# Shaping a minibinder for a Populus retrotransposon protein

The target is a Retrotransposon Copia-like N-terminal domain-containing protein from Populus.

Target sequence: MATENPSAPLPFTTLIHLITVKLSSANYLIWHSQILPFIASQDVLVGHIDGSIVPHPKFDSLNSQTPSDKYLSWKEANQHLFCLLRSSLTGEALAEIVGLFTAHDVWLALETTFNHRSKAREIHLKDE

Starting binder: SDEEIAEFQRRFQEVNATQDEADIERLIAIGERLPPENELQRLLLKANLHALRVMLREARRRAQ

Predicted structure:
Amino acid sequence: MATENPSAPLPFTTLIHLITVKLSSANYLIWHSQILPFIASQDVLVGHIDGSIVPHPKFDSLNSQTPSDKYLSWKEANQHLFCLLRSSLTGEALAEIVGLFTAHDVWLALETTFNHRSKAREIHLKDE
Amino acid sequence: SDEEIAEFQRRFQEVNATQDEADIERLIAIGERLPPENELQRLLLKANLHALRVMLREARRRAQ
């Protein structure tokens, strides 16, 4: 049973259920406008979106037998954000993130692929 | 109230499916008047109102 903590961030599973717009080629602006406030509500996640938080080395130099606390914190936040983004995608968008390992790279790939300018260029090529 | 917020969330899903301009406008007006009672409600209203305003701009462009 979870205890009350007024300063605790919202549970990850709660955020997943609040994201009801799934990313497709036709709705990037709407998807972005809904999901971004949810991400921004979690201070630890915002740096992973804008790239200001970079991956921390897994081991500190003095002891390579256990992962560093900074790495574990980075990995946990990255994994949460990665899962949140992935849960908001349709199959078309899922294909665009194959092989990506960081939430930042996922965010950039989705912006590049589904921004209006990228979609307009792709449609023009298909008409040929 | 929790009931009003839950109804707003259900209507958001319906409006997102239809993207009808009049329905979007009505739901924005409702959401702007709802008083959030906790951080979850405040965040839900903030995110969905932002998305509705984007939907409204897009719906108006299609009607031109």
């Amino acid at each position: 049973m979870a205890t009350e903590n007024p300063s605790a961030p919202l549970p990850f599973t709660t955020l997943i259920h609040l994201i009801t717009v799934k990313l497709s080629s036709a709705n990037y602006l709407i998807w972005h406008s809904q999901i971004l406030p949810f991400i921004a509500s979690q201070d630890v996640l915002v740096g992973h979106i804008d790239g200001s938080i970079v991956p921390h080395p897994k081991f500190d130099s003095l002891n390579s037998q256990t992962p560093s606390d900074k790495y574990l914190s980075w990995k946990e936040a990255n994994q949460h954000l990665f899962c949140l983004l992935r849960s908001s995608l349709t199959g078309e968008a899922l294909a665009e993130i194959v092989g990506l390992f960081t939430a930042h790279d996922v965010w950039l790939a989705l912006e590049t692929t589904f921004n209006h300018r990228s979609k307009a260029r792709e449609i023009h090529l298909k008409d040929e | 109230s929790d009931e009003e917020i839950a109804e707003f969330q259900r209507r958001f899903q319906e409006v997102n499916a239809t993207q009808d301009e009049a329905d979007i406008e009505r739901l924005i007006a409702i959401g702007e008047r709802l008083p959030p009672e906790n951080e979850l409600q405040r965040l839900l209203l903030k995110a969905n109102l932002h998305a509705l305003r984007v939907m409204l701009r897009e719906a108006r462009r299609r009607a031109q």

None of these binders has been made or tested, and every structure and outcome here is a computed prediction.

## 1. Position 40

What happens with L40→A, in the binder's third helix? The modelled interface improves. Leucine rests against target L10 and L18, whereas alanine only grazes them and T14. Binder E39 now reaches L10 and binder L44 reaches L18, although binder Q13 leaves target T20. The smaller side chain may let its neighbours settle closer. This design becomes the parent sequence, on which further mutations are made.

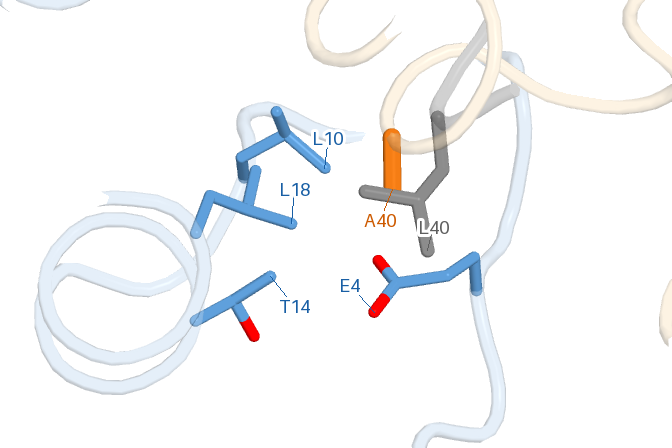
L40→A with target L10, T14 and L18, showing the old side chain in gray, the new one in orange and target residues in blue. Throughout, dashed lines are the polar contacts of just the one model drawn; the text goes by what most predictions agree on, which may be fewer bonds.

## 2. Position 58

How does E58→M fare, near the end of the same helix? The modelled interface deteriorates sharply. Glutamate lies against target L29, but with methionine the binder has no reliable placement. A hydrophobic side chain might seem a natural partner for leucine, so the result suggests that the lost negative charge matters.

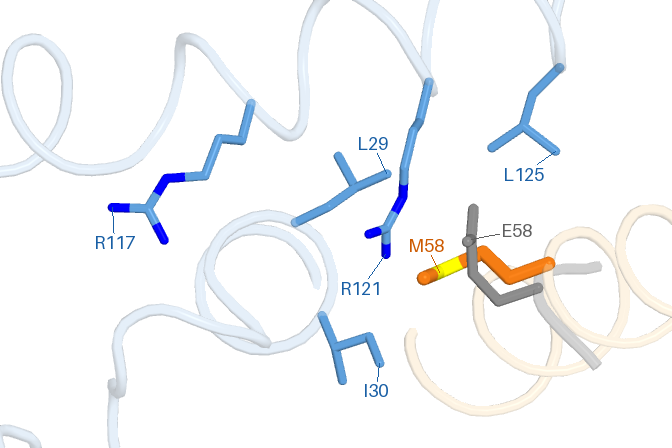
E58→M with target L29, I30 and R117.

## 3. Positions 54 and 58

What about V54→Q + E58→Y? Together they make the modelled interface deteriorate greatly. Binder V54 sits against target L29 and S33, with E58 also on L29, and afterwards the binding position is uncertain. A polar amide replaces a compact hydrophobic group while a ring replaces a charge, and their effects cannot be separated.

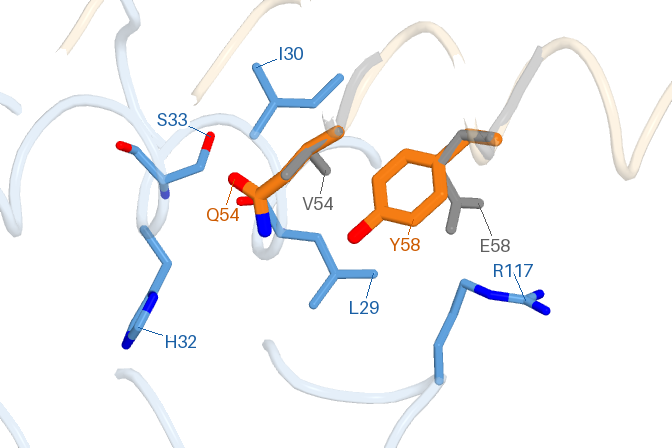
V54→Q + E58→Y, overlaid on the parent's pose, with target L29, S33 and R117.

## 4. Position 47

What does A47→T do in the middle of helix 3? It causes a large deterioration of the modelled interface. Alanine fits against target Q34, P37 and F38, while the threonine design finds no dependable pose. Space here is probably too tight for a branched side chain.

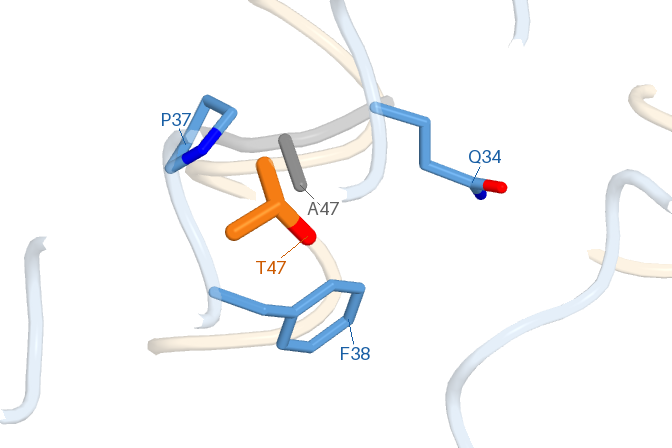
A47→T with target Q34, P37 and F38.

## 5. Positions 12 and 48

How does the complex respond to F12→Y + N48→D? The modelled interface deteriorates severely. In the parent sequence, F12 on helix 1 contacts target V21, and N48 on helix 3 hydrogen-bonds to target Q34. The new design cannot be placed with confidence. Either the added hydroxyl or the new charge could be costly to bury.

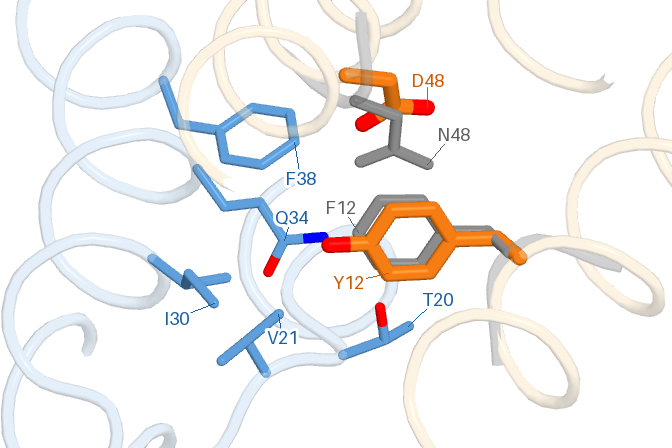
F12→Y + N48→D, overlaid on the parent's pose, with target V21 and Q34.

## 6. Position 43

And L43→F, on helix 3? Here the modelled interface deteriorates by a wide margin. Leucine nestles against target F38 and S41, but phenylalanine leaves the pose unresolved. Both are hydrophobic, so the size and flat shape of the ring are the likely difficulty.

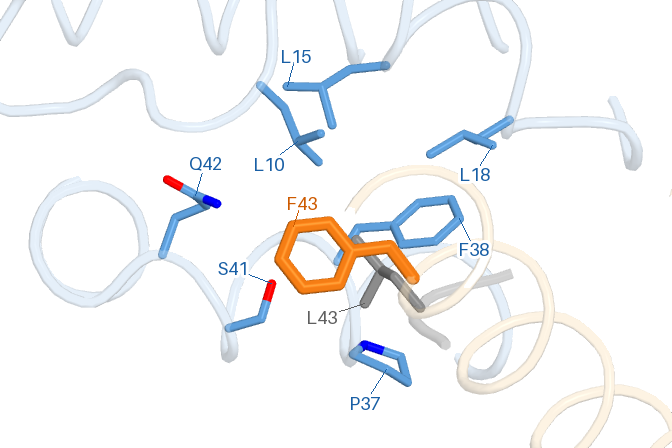
L43→F with target F38 and S41.

## 7. Position 39

What follows from E39→Q, at the start of helix 3? The modelled interface improves, and this becomes the parent sequence. Glutamine keeps glutamate's contact with target L10, while binder Q13 gains a hydrogen bond to target T20. The two side chains have similar shapes, so a neutral one may simply sit more comfortably beside this hydrophobic loop residue.

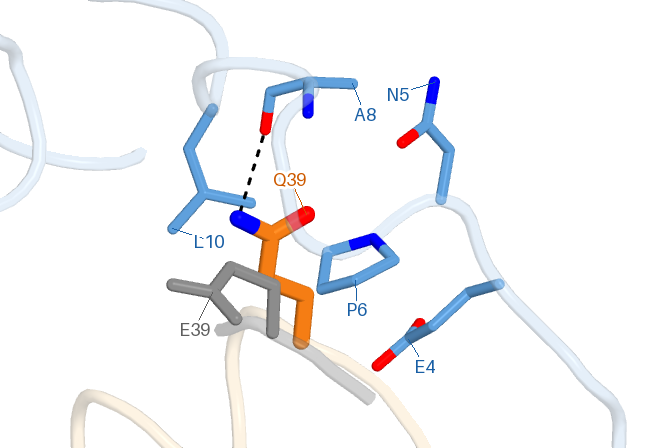
E39→Q with target A8 and L10.

## 8. Position 9

Where does Q9→M, in helix 1, lead? To a steep deterioration of the modelled interface. Glutamine just brushes target L18. Methionine instead leans on target T20, and the hydrogen bond between binder Q13 and T20 disappears. The new packing may come at the expense of that polar contact.

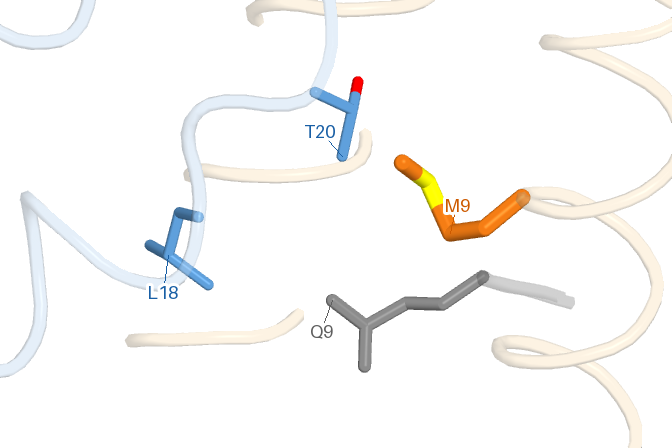
Q9→M with target L18 and T20.

## 9. Positions 47 and 50

What is the effect of A47→G + H50→S? With this pair, the modelled interface improves. Glycine only skims target S33, Q34, P37 and F38, the last three of which alanine pressed against. Serine keeps histidine's contact with target S33 and adds a hydrogen bond to its backbone, while binder K46 reaches target P37. Smaller residues may let the helices approach more closely, though neither mutation can be credited alone. Both pass into the parent sequence.

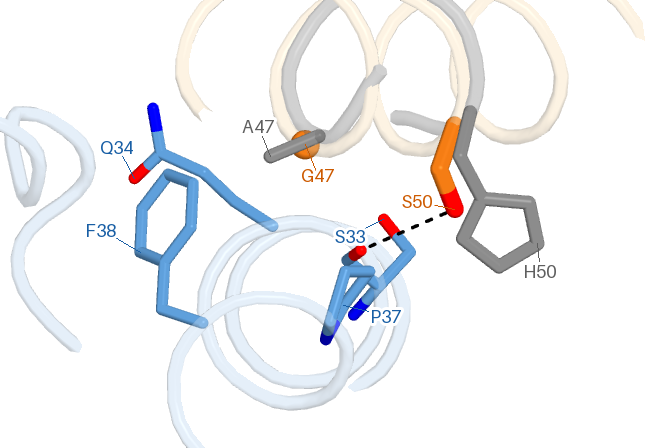
A47→G + H50→S with target S33, Q34, P37 and F38.

## 10. Position 12

How does F12→I play out? The modelled interface deteriorates. The binder shifts, and isoleucine meets target I30 where phenylalanine met V21. Binder D2 reaches target L18, and binder Q9 hydrogen-bonds to the backbone of L18 and T20. However, binder Q39 and A51 leave target L10 and Q34, respectively, and S50 loses its hydrogen bond. The ring may help hold the original alignment.

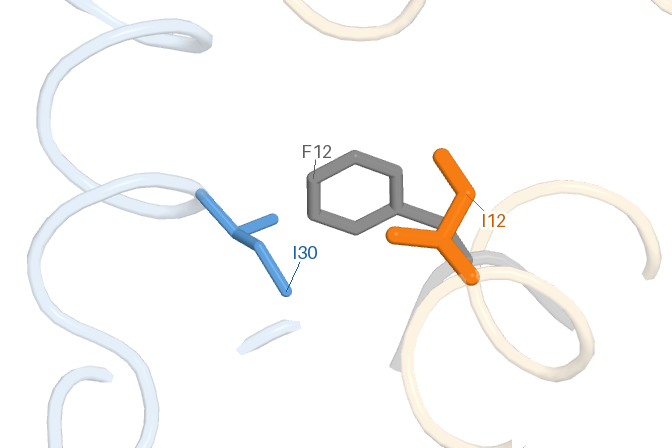
F12→I with target I30, the old binder overlaid on the new pose.

## 11. Position 40

What comes of A40→F? The modelled interface deteriorates heavily. Alanine lightly touches target L10, T14 and L18, whereas phenylalanine finds no lasting partner and the binder moves. Since alanine also outperforms leucine here, bulk at this position probably obstructs the fit.

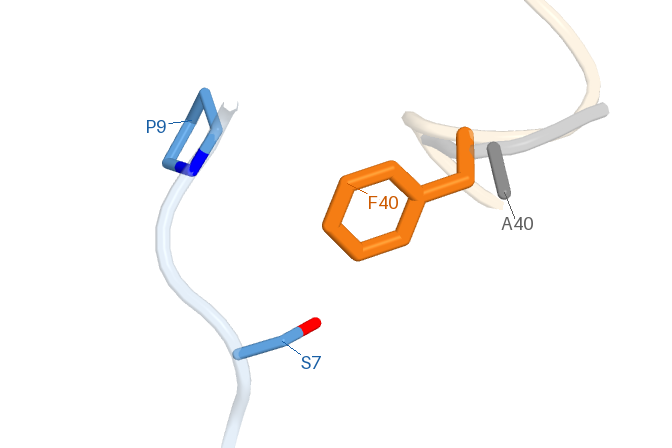
A40→F with target S7 and P9, the old binder overlaid on the new pose.

## 12. Position 50

What does S50→P bring? The modelled interface is essentially unchanged, and the parent sequence keeps serine. Proline makes only a glancing contact with target S33, without the hydrogen bond, and binder V54 also loses touch with S33. Proline usually strains a helix, yet it is tolerated. Compactness may matter more here than hydrogen bonding.

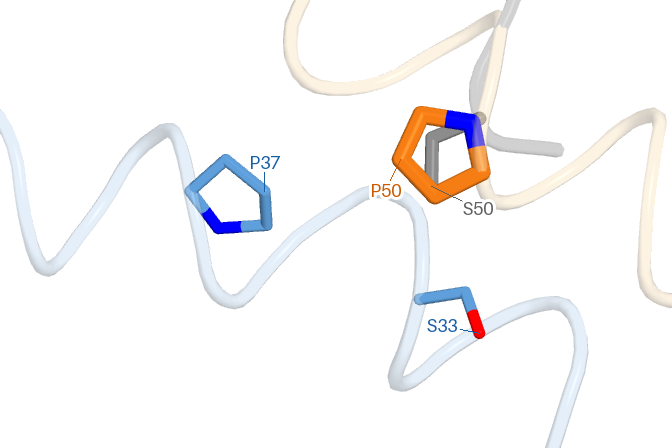
S50→P with target S33 and P37.

## 13. Positions 39 and 51

How about Q39→M + A51→T? A major deterioration of the modelled interface follows. Binder Q39 lies on target L10 and binder A51 on target Q34, but the mutated binder has no trustworthy pose. Threonine might crowd the helix contact, as it seems to at position 47, although methionine could also be responsible.

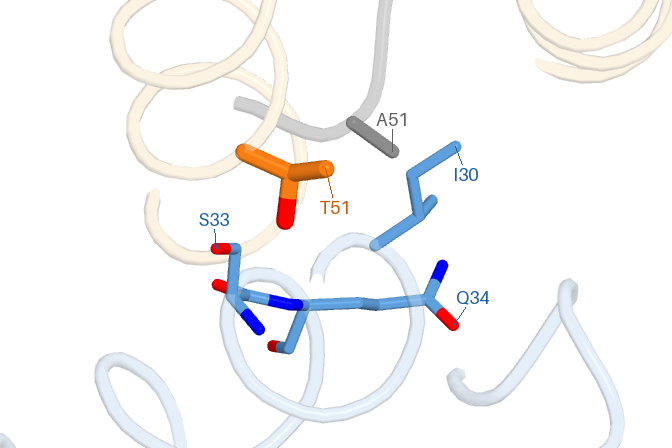
A51→T with target I30, S33 and Q34.

## 14. Positions 43 and 58

What results from L43→Y + E58→H? The modelled interface deteriorates drastically. Tyrosine keeps leucine's contacts with target L10, F38 and S41 but misses L18. Binder E58 by now forms a salt bridge with target R117, which histidine gives up for contact with L29. Both mutations could contribute, since a ring at 43 and a neutral residue at 58 each fare poorly alone.

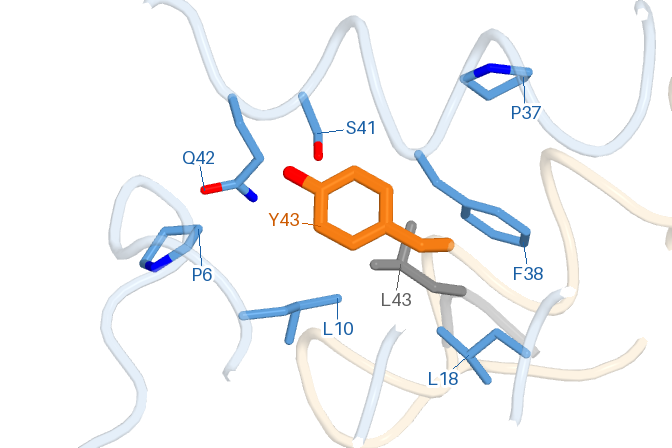
L43→Y with target L10, L18, F38 and S41.

## 15. Position 50

What does S50→Y change? It makes the modelled interface deteriorate. Tyrosine touches both target S33 and P37, but loses serine's hydrogen bond to the S33 backbone. Proline gives up that bond at little cost, so the ring's bulk is the likelier cause.

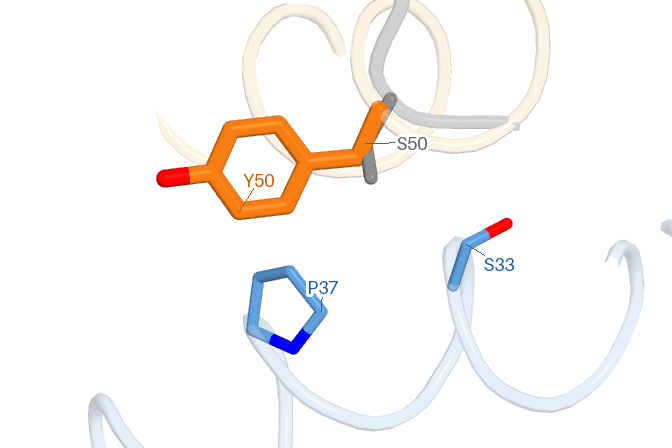
S50→Y with target S33 and P37.

## 16. Positions 12 and 47

How do F12→M + G47→R turn out? The modelled interface deteriorates dramatically. Binder F12 had target V21 as its partner, and G47 lay close over target S33, Q34, P37 and F38. Now no convincing pose emerges. Arginine is probably hard to fit where even threonine fares poorly, but losing the ring may contribute too.

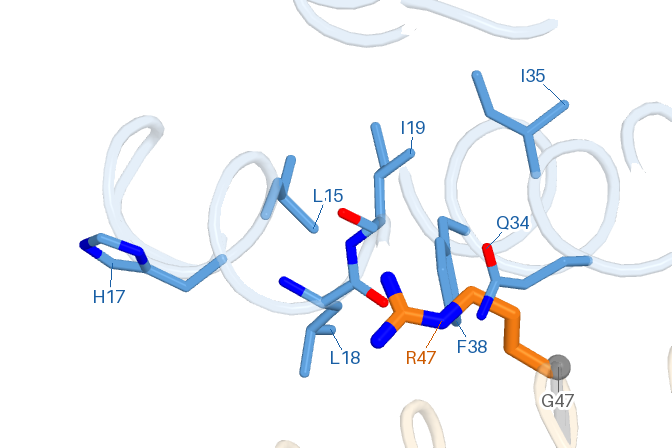
F12→M + G47→R, overlaid on the parent's pose, with target Q34 and F38.

## 17. Position 12

What happens with F12→L? The modelled interface deteriorates. As with isoleucine, the binder shifts and residue 12 trades target V21 for I30. Binder D2 contacts target L18, while binder Q9 hydrogen-bonds to the L18 backbone and touches target I19. Binder Q39 and K46 leave target L10 and P37, respectively, and the S50 hydrogen bond goes. Hydrophobicity alone seems insufficient to replace phenylalanine.

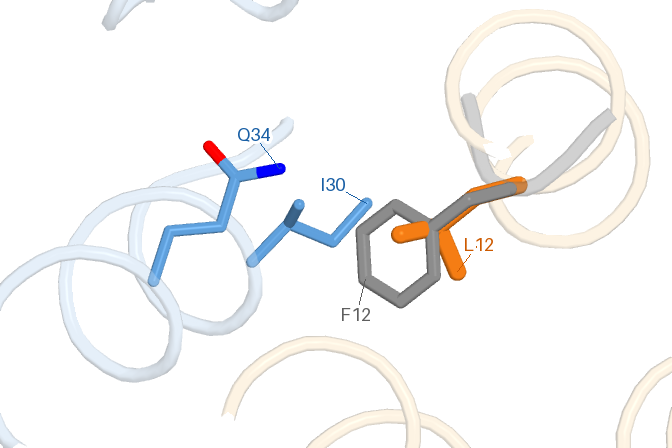
F12→L with target I30 and Q34, the old binder overlaid on the new pose.

## What this target wants

The best design is the ninth, carrying E39→Q + L40→A + A47→G + H50→S. Its modelled interface is confidently placed and greatly improved over the start.

Final binder: SDEEIAEFQRRFQEVNATQDEADIERLIAIGERLPPENQAQRLLLKGNLSALRVMLREARRRAQ

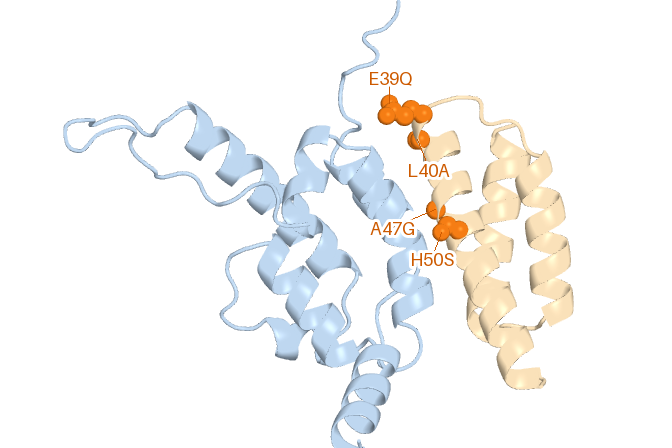
The final complex, with the target pale blue, the binder pale orange and the side chains that differ from the start as orange spheres.

The predictions favor a binder whose third helix carries most of the interface. At one end, they favor neutral Q39 beside target L10, a small residue at 40, and leucine at 43 against target L10, L18, F38 and S41, with binder L44 also on L18.

Along the middle, they favor compact residues: G47 together with S50, and alanine at 51. Here binder K46 rests on target P37, and binder N48 hydrogen-bonds to target Q34. Farther along, hydrophobic V54 and M55 cover target I30, with V54 also on L29. Glutamate is favored at 58, where it pairs with target R117, although binder R61 brings a like charge near that arginine.

On helix 1, the predictions favor keeping F12 against target V21, Q13 beside target T20, and glutamine at 9. They argue against rings at 40, 43 and 50, anything larger than alanine at 47, aliphatic replacements for F12, and removing the charge at 58.